Engineer: A tryptophan, flanked by aliphatic side chains, marks this site on fatty acid-binding protein 1-like isoform X1 from Papilionoidea.

The target is: MSSFLGISYSHDKDENFKEFLDNLGIPAEIAAAWLQSKPSPKLEKDGDTYIASTTDENGEKKELKFESGVEFEEEILPGITAKTVFTVEPEQAIQVQTFPDGRSITYKRQYKDKDLVVELTLSTWDGSATRYYKAE

The starting 70-residue minibinder is: QKPGLFEQIVEYFEDDPEAFLEYIEKLREDIETGKSSISYSMLNRFQNKLLLKWLERKYEELVKKKKENQ

Folding the sequences together gives this model.
């Protein structure tokens, strides 16, 4: 059983996250709001099904249910779905979202001690961003 | 270069402003009822409100452009 399952994490700091959002092509006002958002992620397991959730500062919760390594459709924006593969390993979880236009976002989550470190990359950008979290 | 993901929404509706308005109204309802926070994984409720305002501006621009080209 992986030690990170069922643990909520709180946002600590970011590196290069504004550059990631700029390269994703997010309108400036939405990107600014995203930079201020600090959702708390949690990953849980129920049998063979994983539940990735985030809880915002108002208590609103989002959930994704998936089987590790099995492609599913993820509605990311109204009317837009990504094809997503979310693979859970003993000390990491890797999520790849592929958009209808073929571009992709990769989230590499590394769990160590009380830290969660998430590296974000884009298929169309040669840089990377990092979001840092601590176990609550 | 391909347009950004959000600009692609606008391009999809360029020839059908009535459908664009329906899309905008659906998003408004989803925000008001809280469904946008549950159903749409990329943005939270506040960020979806900003998307709504951005889409409304794009709709107004589209309608104005079509009237000028009549």
């Amino acid at each position: 059983m992986s030690s990170f399952l069922g643990i909520s994490y709180s946002h600590d700091k970011d590196e290069n996250f504004k550059e990631f959002l700029d390269n994703l092509g997010i309108p400036a006002e939405i990107a600014a709001a995203w930079l201020q958002s600090k959702p708390s992620p949690k990953l849980e397991k129920d049998g063979d099904t994983y539940i990735a959730s985030t809880t915002d500062e108002n208590g609103e919760k989002k959930e994704l249910k998936f089987e590790s390594g099995v492609e599913f459709e993820e509605e990311i924006l109204p009317g837009i779905t990504a094809k997503t593969v979310f693979t859970v390993e003993p000390e990491q979880a890797i999520q790849v979202q592929t958009f209808p236009d073929g571009r992709s976002i990769t989230y590499k989550r590394q769990y160590k001690d009380k830290d969660l470190v998430v590296e974000l990359t884009l298929s169309t950008w040669d840089g990377s961003a990092t979001r840092y979290y601590k176990a609550e | 270069q391909k347009p950004g993901l959000f600009e692609q929404i606008v391009e999809y509706f360029e020839d059908d402003p009535e459908a664009f308005l329906e899309y905008i109204e659906k998003l408004r309802e989803d925000i008001e009822t809280g469904k946008s926070s549950i159903s749409y994984s990329m943005l939270n409720r506040f960020q979806n409100k900003l998307l709504l305002k951005w889409l409304e501006r794009k709709y107004e621009e589209l309608v104005k452009k079509k009237k000028e080209n009549q």

Analyst: Every structure discussed here, and every rise, fall or lack of change in affinity, is a computational estimate rather than a measurement.

Engineer: What do the binder edits S39T, M42F and Q47I do?

Analyst: They give a predicted gain and become the reference. Loop residue F42 keeps methionine's contacts with target W34, I76 and L77 and also reaches L24 and F99. I47, in helix 4, adds target I30. Fuller hydrophobic packing probably helps, though no edit is isolated.

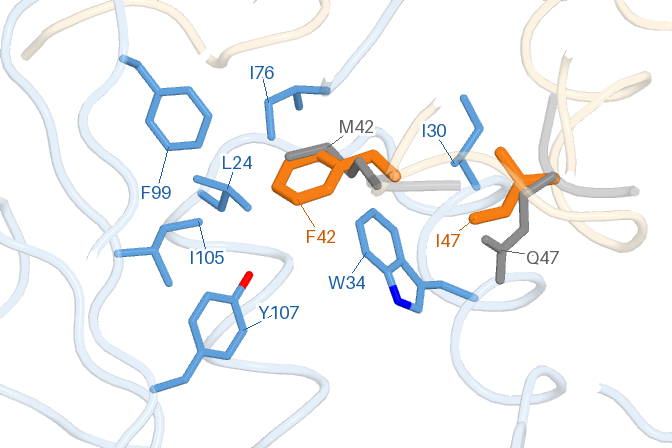
M42F and Q47I near target I30, W34 and F99, with old side chains gray, new ones orange and target residues blue. Dashes in these pictures mark polar contacts in a single prediction; some don't hold up in repeat predictions, and the text doesn't count them.

Engineer: And L51F, in helix 4?

Analyst: It is expected to enhance affinity and is kept. The ring retains target I30 and adds L77, apparently bridging hydrophobic surfaces that leucine does not span.

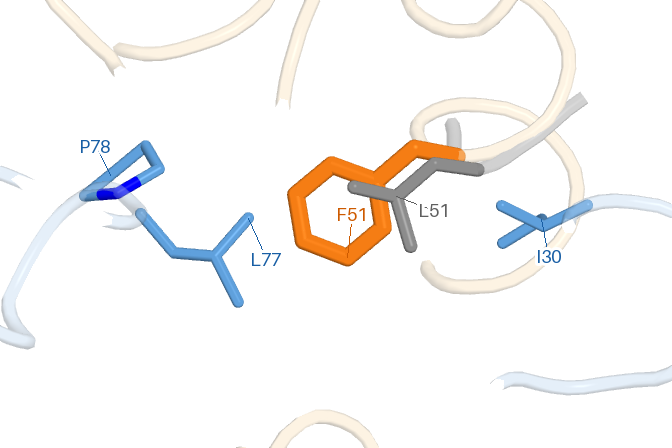
L51F beside target I30, L77 and P78.

Engineer: How about Y23I, T39Y and F42I?

Analyst: A large predicted loss. I42 leaves the hydrophobic pocket around target W34, and I23 cannot make tyrosine's hydrogen bond to the target's P78 backbone. New packing of Y39 against P78 seems insufficient compensation.

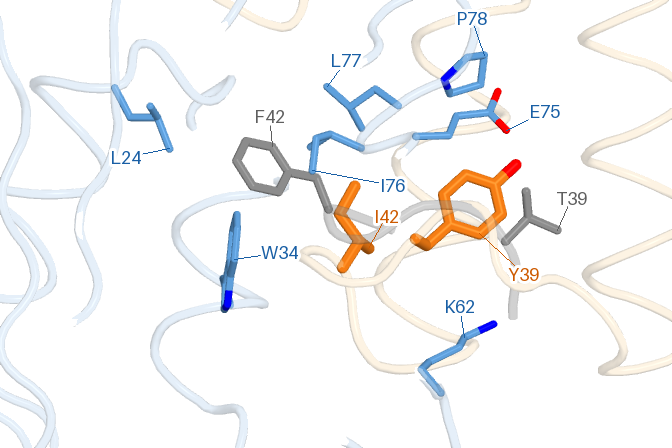
F42I and T39Y with target W34, K62 and P78.

Engineer: What about K2I, Q8Y and R45F?

Analyst: They are predicted to be very damaging. Binder positions 2 and 8 lose their hydrogen bonds to target D101, and the pose shifts. F45 lies against target E60, whose charge it cannot complement.

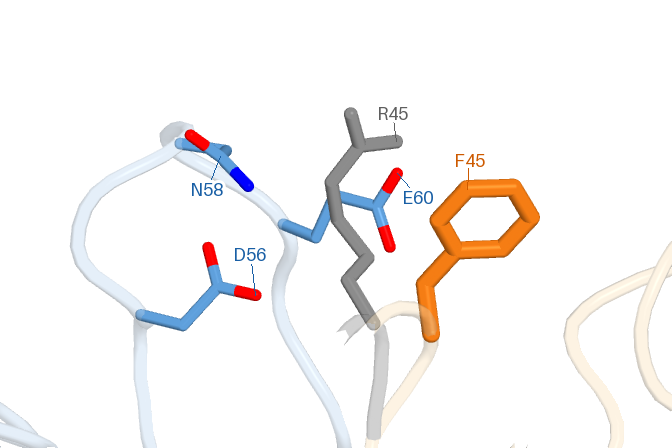
R45F near target D56, N58 and E60.

Engineer: Suppose the step pairs S37M with F42I?

Analyst: That makes a much poorer predicted binder. I42 loses target L24, F99 and the backbone bond to I76, suggesting that a short, branched side chain fits badly. Binder position 37 also loses its backbone bond to target K62.

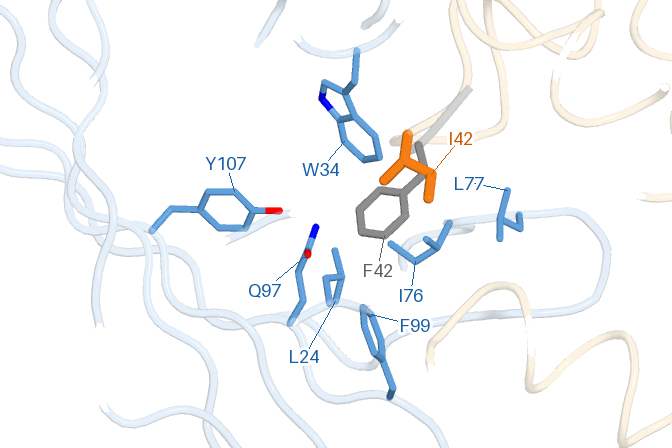
F42I among target L24, W34, I76 and F99.

Engineer: And R45V with I47L?

Analyst: These are expected to reduce affinity sharply. V45 meets target E60, while L47 trades target I30 for A33. Binder Y40 and S41 lose interactions with target I76, so the helix edits may unsettle the neighboring loop.

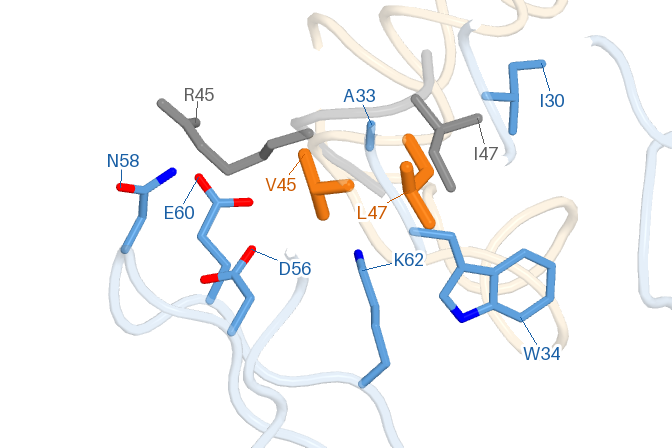
I47L and R45V with target I30, A33, W34 and E60.

Engineer: What follows from K2R, E7Y, I38K and F46R?

Analyst: A predicted gain, making this the reference. In helix 4, R46 gives up target A33 for a salt bridge with E57 and a hydrogen bond to Q36's backbone. Y7 finds target P27, and R2 adds contacts with target D101 and R103. K38 stays peripheral. Matching the acidic rim plausibly contributes.

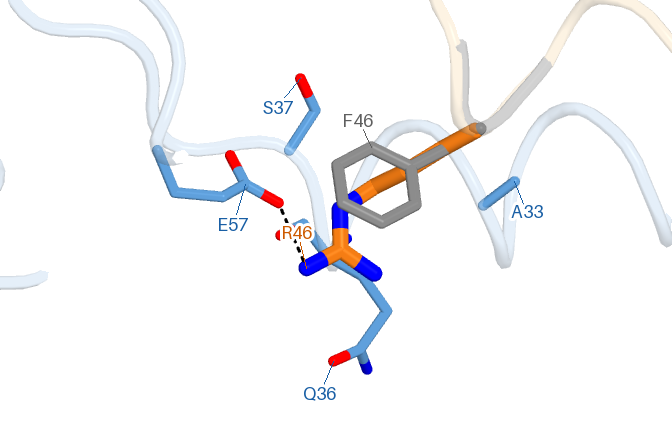
F46R beside target A33, Q36, S37 and E57.

Engineer: How do R2D, S41W and L43N fare?

Analyst: They bring a large predicted loss. W41 enters the pocket, apparently competing with binder F42, which loses target I76. N43 abandons target L77, and acidic D2 loses target D101, possibly through repulsion.

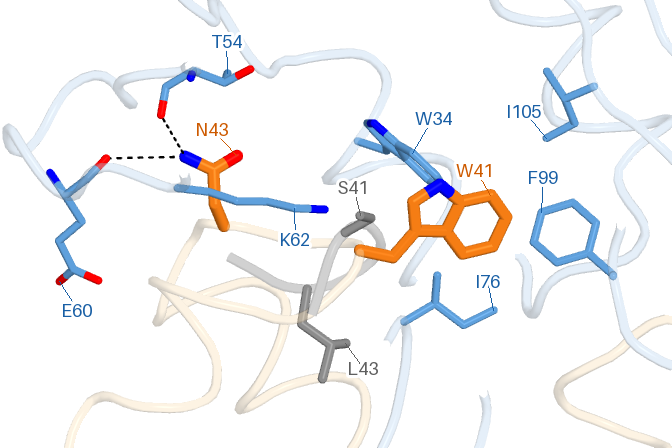
S41W and L43N with target W34, T54, K62 and I76.

Engineer: And L43Y, R46M and R57V?

Analyst: The result is a far poorer predicted binder. Y43 preserves leucine's contacts, but replacing the arginines removes salt bridges to target E57 and E29, the likelier cause.

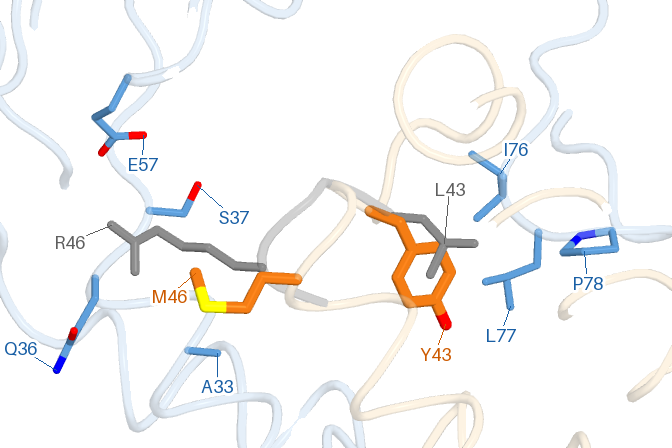
L43Y and R46M near target Q36, E57 and L77.

Engineer: What about K38D and L43I?

Analyst: A predicted loss. Position 38 still only grazes the target, and I43 adds target P78. Binder R46 loses its bond to target Q36, but the contacts offer no clear explanation.

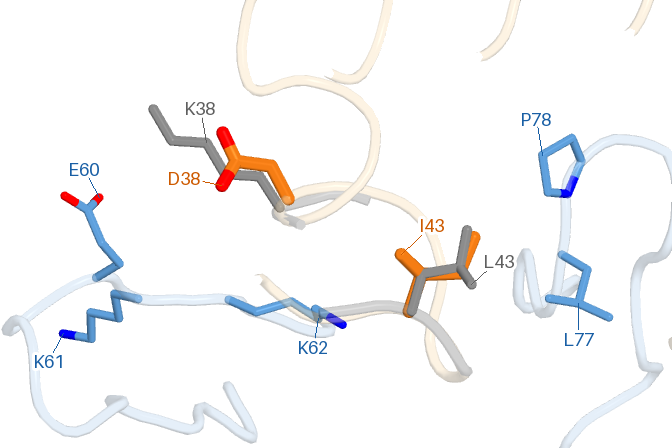
L43I and K38D with target K61, K62, L77 and P78.

Engineer: What if the step is R2K, S37A and F42R?

Analyst: It is predicted to be severely damaging. R42 pairs with target E74 but sits near positively charged R109 and surrenders most pocket packing, suggesting that charge is a poor substitute here. K2 and A37 also lose their predecessors' hydrogen bonds.

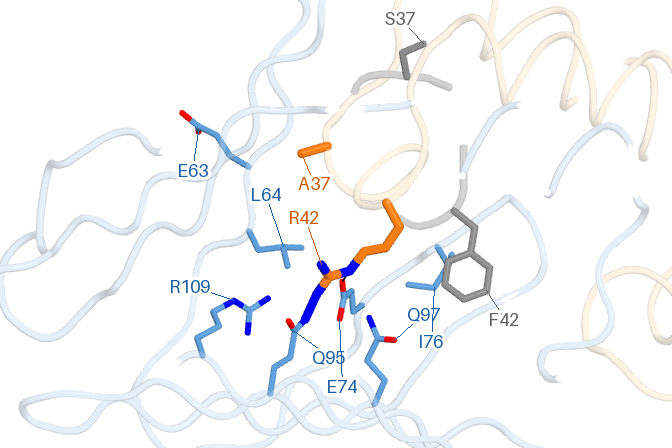
F42R and S37A with target E74, I76, Q95 and R109.

Engineer: And F6W, S37K and R46Q?

Analyst: Expect a large predicted loss. In helix 1, W6 touches the same residues as phenylalanine. More probably, the cost lies in Q46 losing target E57 and Q36, and K37 losing target K62.

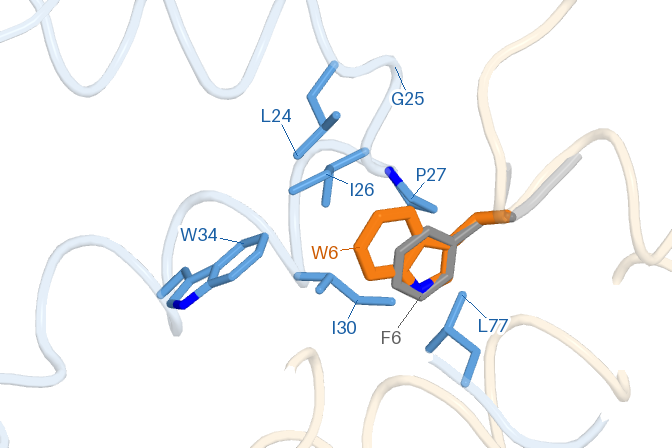
F6W against target I26, P27, I30 and L77.

Engineer: How about F6W with L5I, G34H and K38H?

Analyst: That combination is expected to reduce affinity. I5 exchanges target I80 for L77, neither histidine gains a firm contact, and binder F42 loses target I105. That contact disappears in both W6 designs, hinting that extra bulk disturbs the pocket.

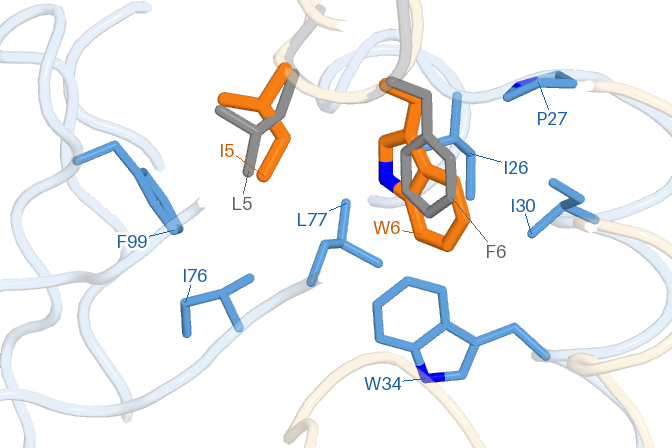
F6W and L5I near target I26, I30, L77 and F99.

Engineer: What do F6M and L50A do?

Analyst: They are predicted to be advantageous and enter the reference. M6 keeps the ring's partners, A50 settles against target I30, and binder W54 gains target E29 and I30. Slimmer side chains may let helix 4 sit closer.

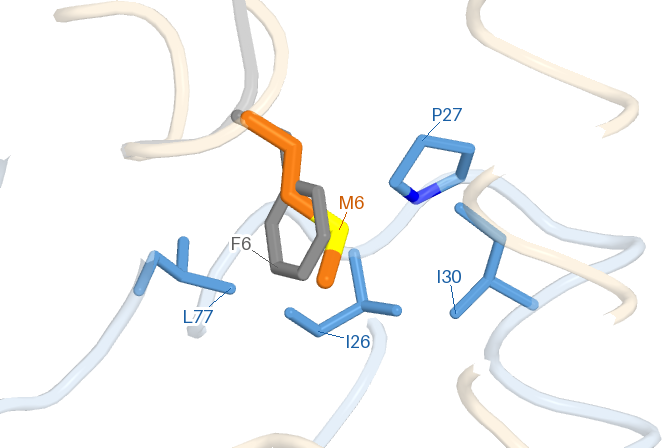
F6M beside target I26, P27, I30 and L77.

Engineer: And Q1E, Y40E, L43F and R46Y?

Analyst: A much poorer predicted binder results. E40 loses tyrosine's packing along target E75 through P78, a stretch probably unsuited to another acid. F43 adds target W34 but loses the backbone bond to K62, and Y46 forfeits the salt bridge to target E57.

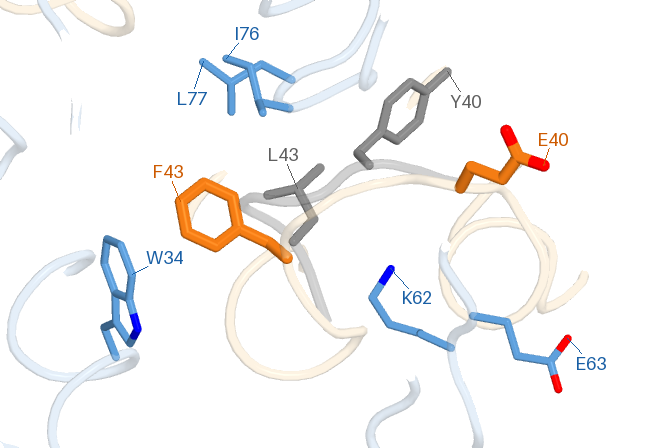
Y40E and L43F near target W34, K62 and L77, with the old binder overlaid on the new pose.

Engineer: What about L27Y, Y40S, I47L and F51I?

Analyst: They are expected to reduce affinity greatly. S40 hydrogen-bonds to target E74 and E75 but no longer covers I76, L77 and P78. Y27 and L47 add packing and I51 keeps its partners, so the missing ring at 40 is the main suspect.

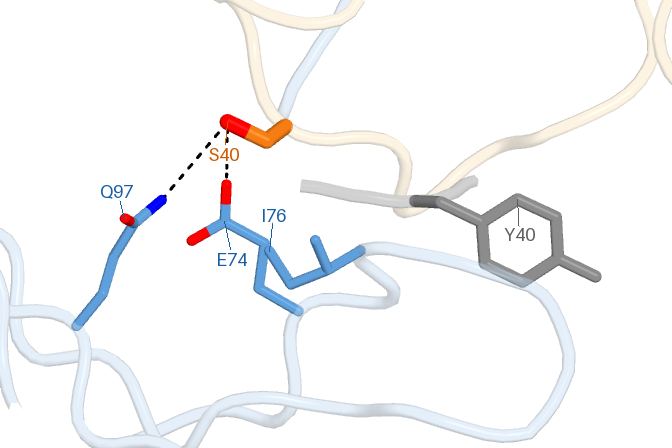
Y40S near target E74, I76 and Q97, with the old binder overlaid on the new pose.

Engineer: And Y7L, F42V and A50W?

Analyst: A predicted loss. V42 keeps its backbone bond but falls short of target L24, F99 and I105, and L7 loses target P27. W50 spreads across target E29, I30 and A33, apparently without making up the difference.

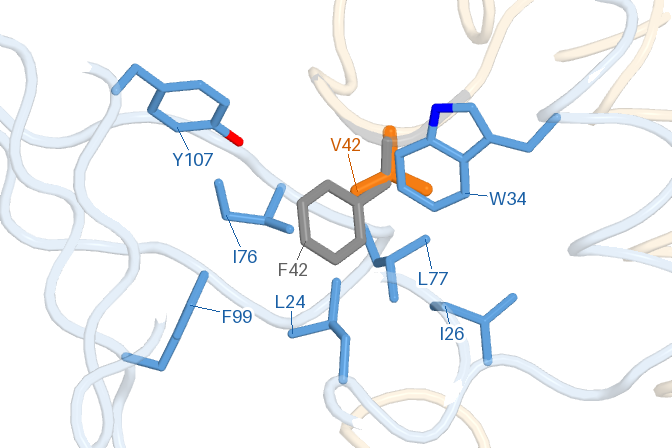
F42V among target L24, W34, I76 and F99.

Engineer: Which design is best overall?

Analyst: The reference that takes in F6M and L50A, a far better predicted binder than the start, with a confidently modelled interface.

Its sequence is: QRPGLMYQIVEYFEDDPEAFLEYIEKLREDIETGKSSKTYSFLNRRINKAFLKWLERKYEELVKKKKENQ

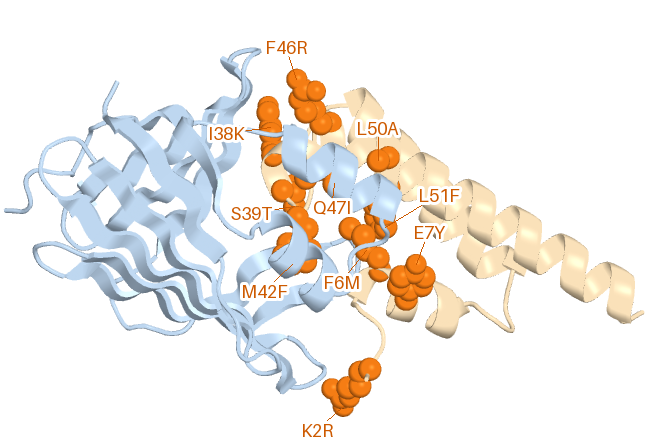
The final complex, with the target pale blue, the binder pale orange and side chains changed from the start as orange spheres.

Engineer: So what does this target want from a binder?

Analyst: The predictions favor a loop that pairs its backbone with target E75 and I76, with phenylalanine at binder position 42 filling the pocket, tyrosine at 40 and a small serine between them. Around target I30 and L77, they favor hydrophobic binder residues: phenylalanine at 51, isoleucine at 47, and methionine at 6 together with alanine at 50. At the rim, they favor arginines at 46 and 57 facing target E57 and E29, and polar residues at 2 and 8 near target D101.

Only L51F is tested alone, so the other preferences are inferred from combinations. These argue against shrinking or charging positions 40 and 42, placing tryptophan at 6 or 41, and stripping the rim's salt bridges.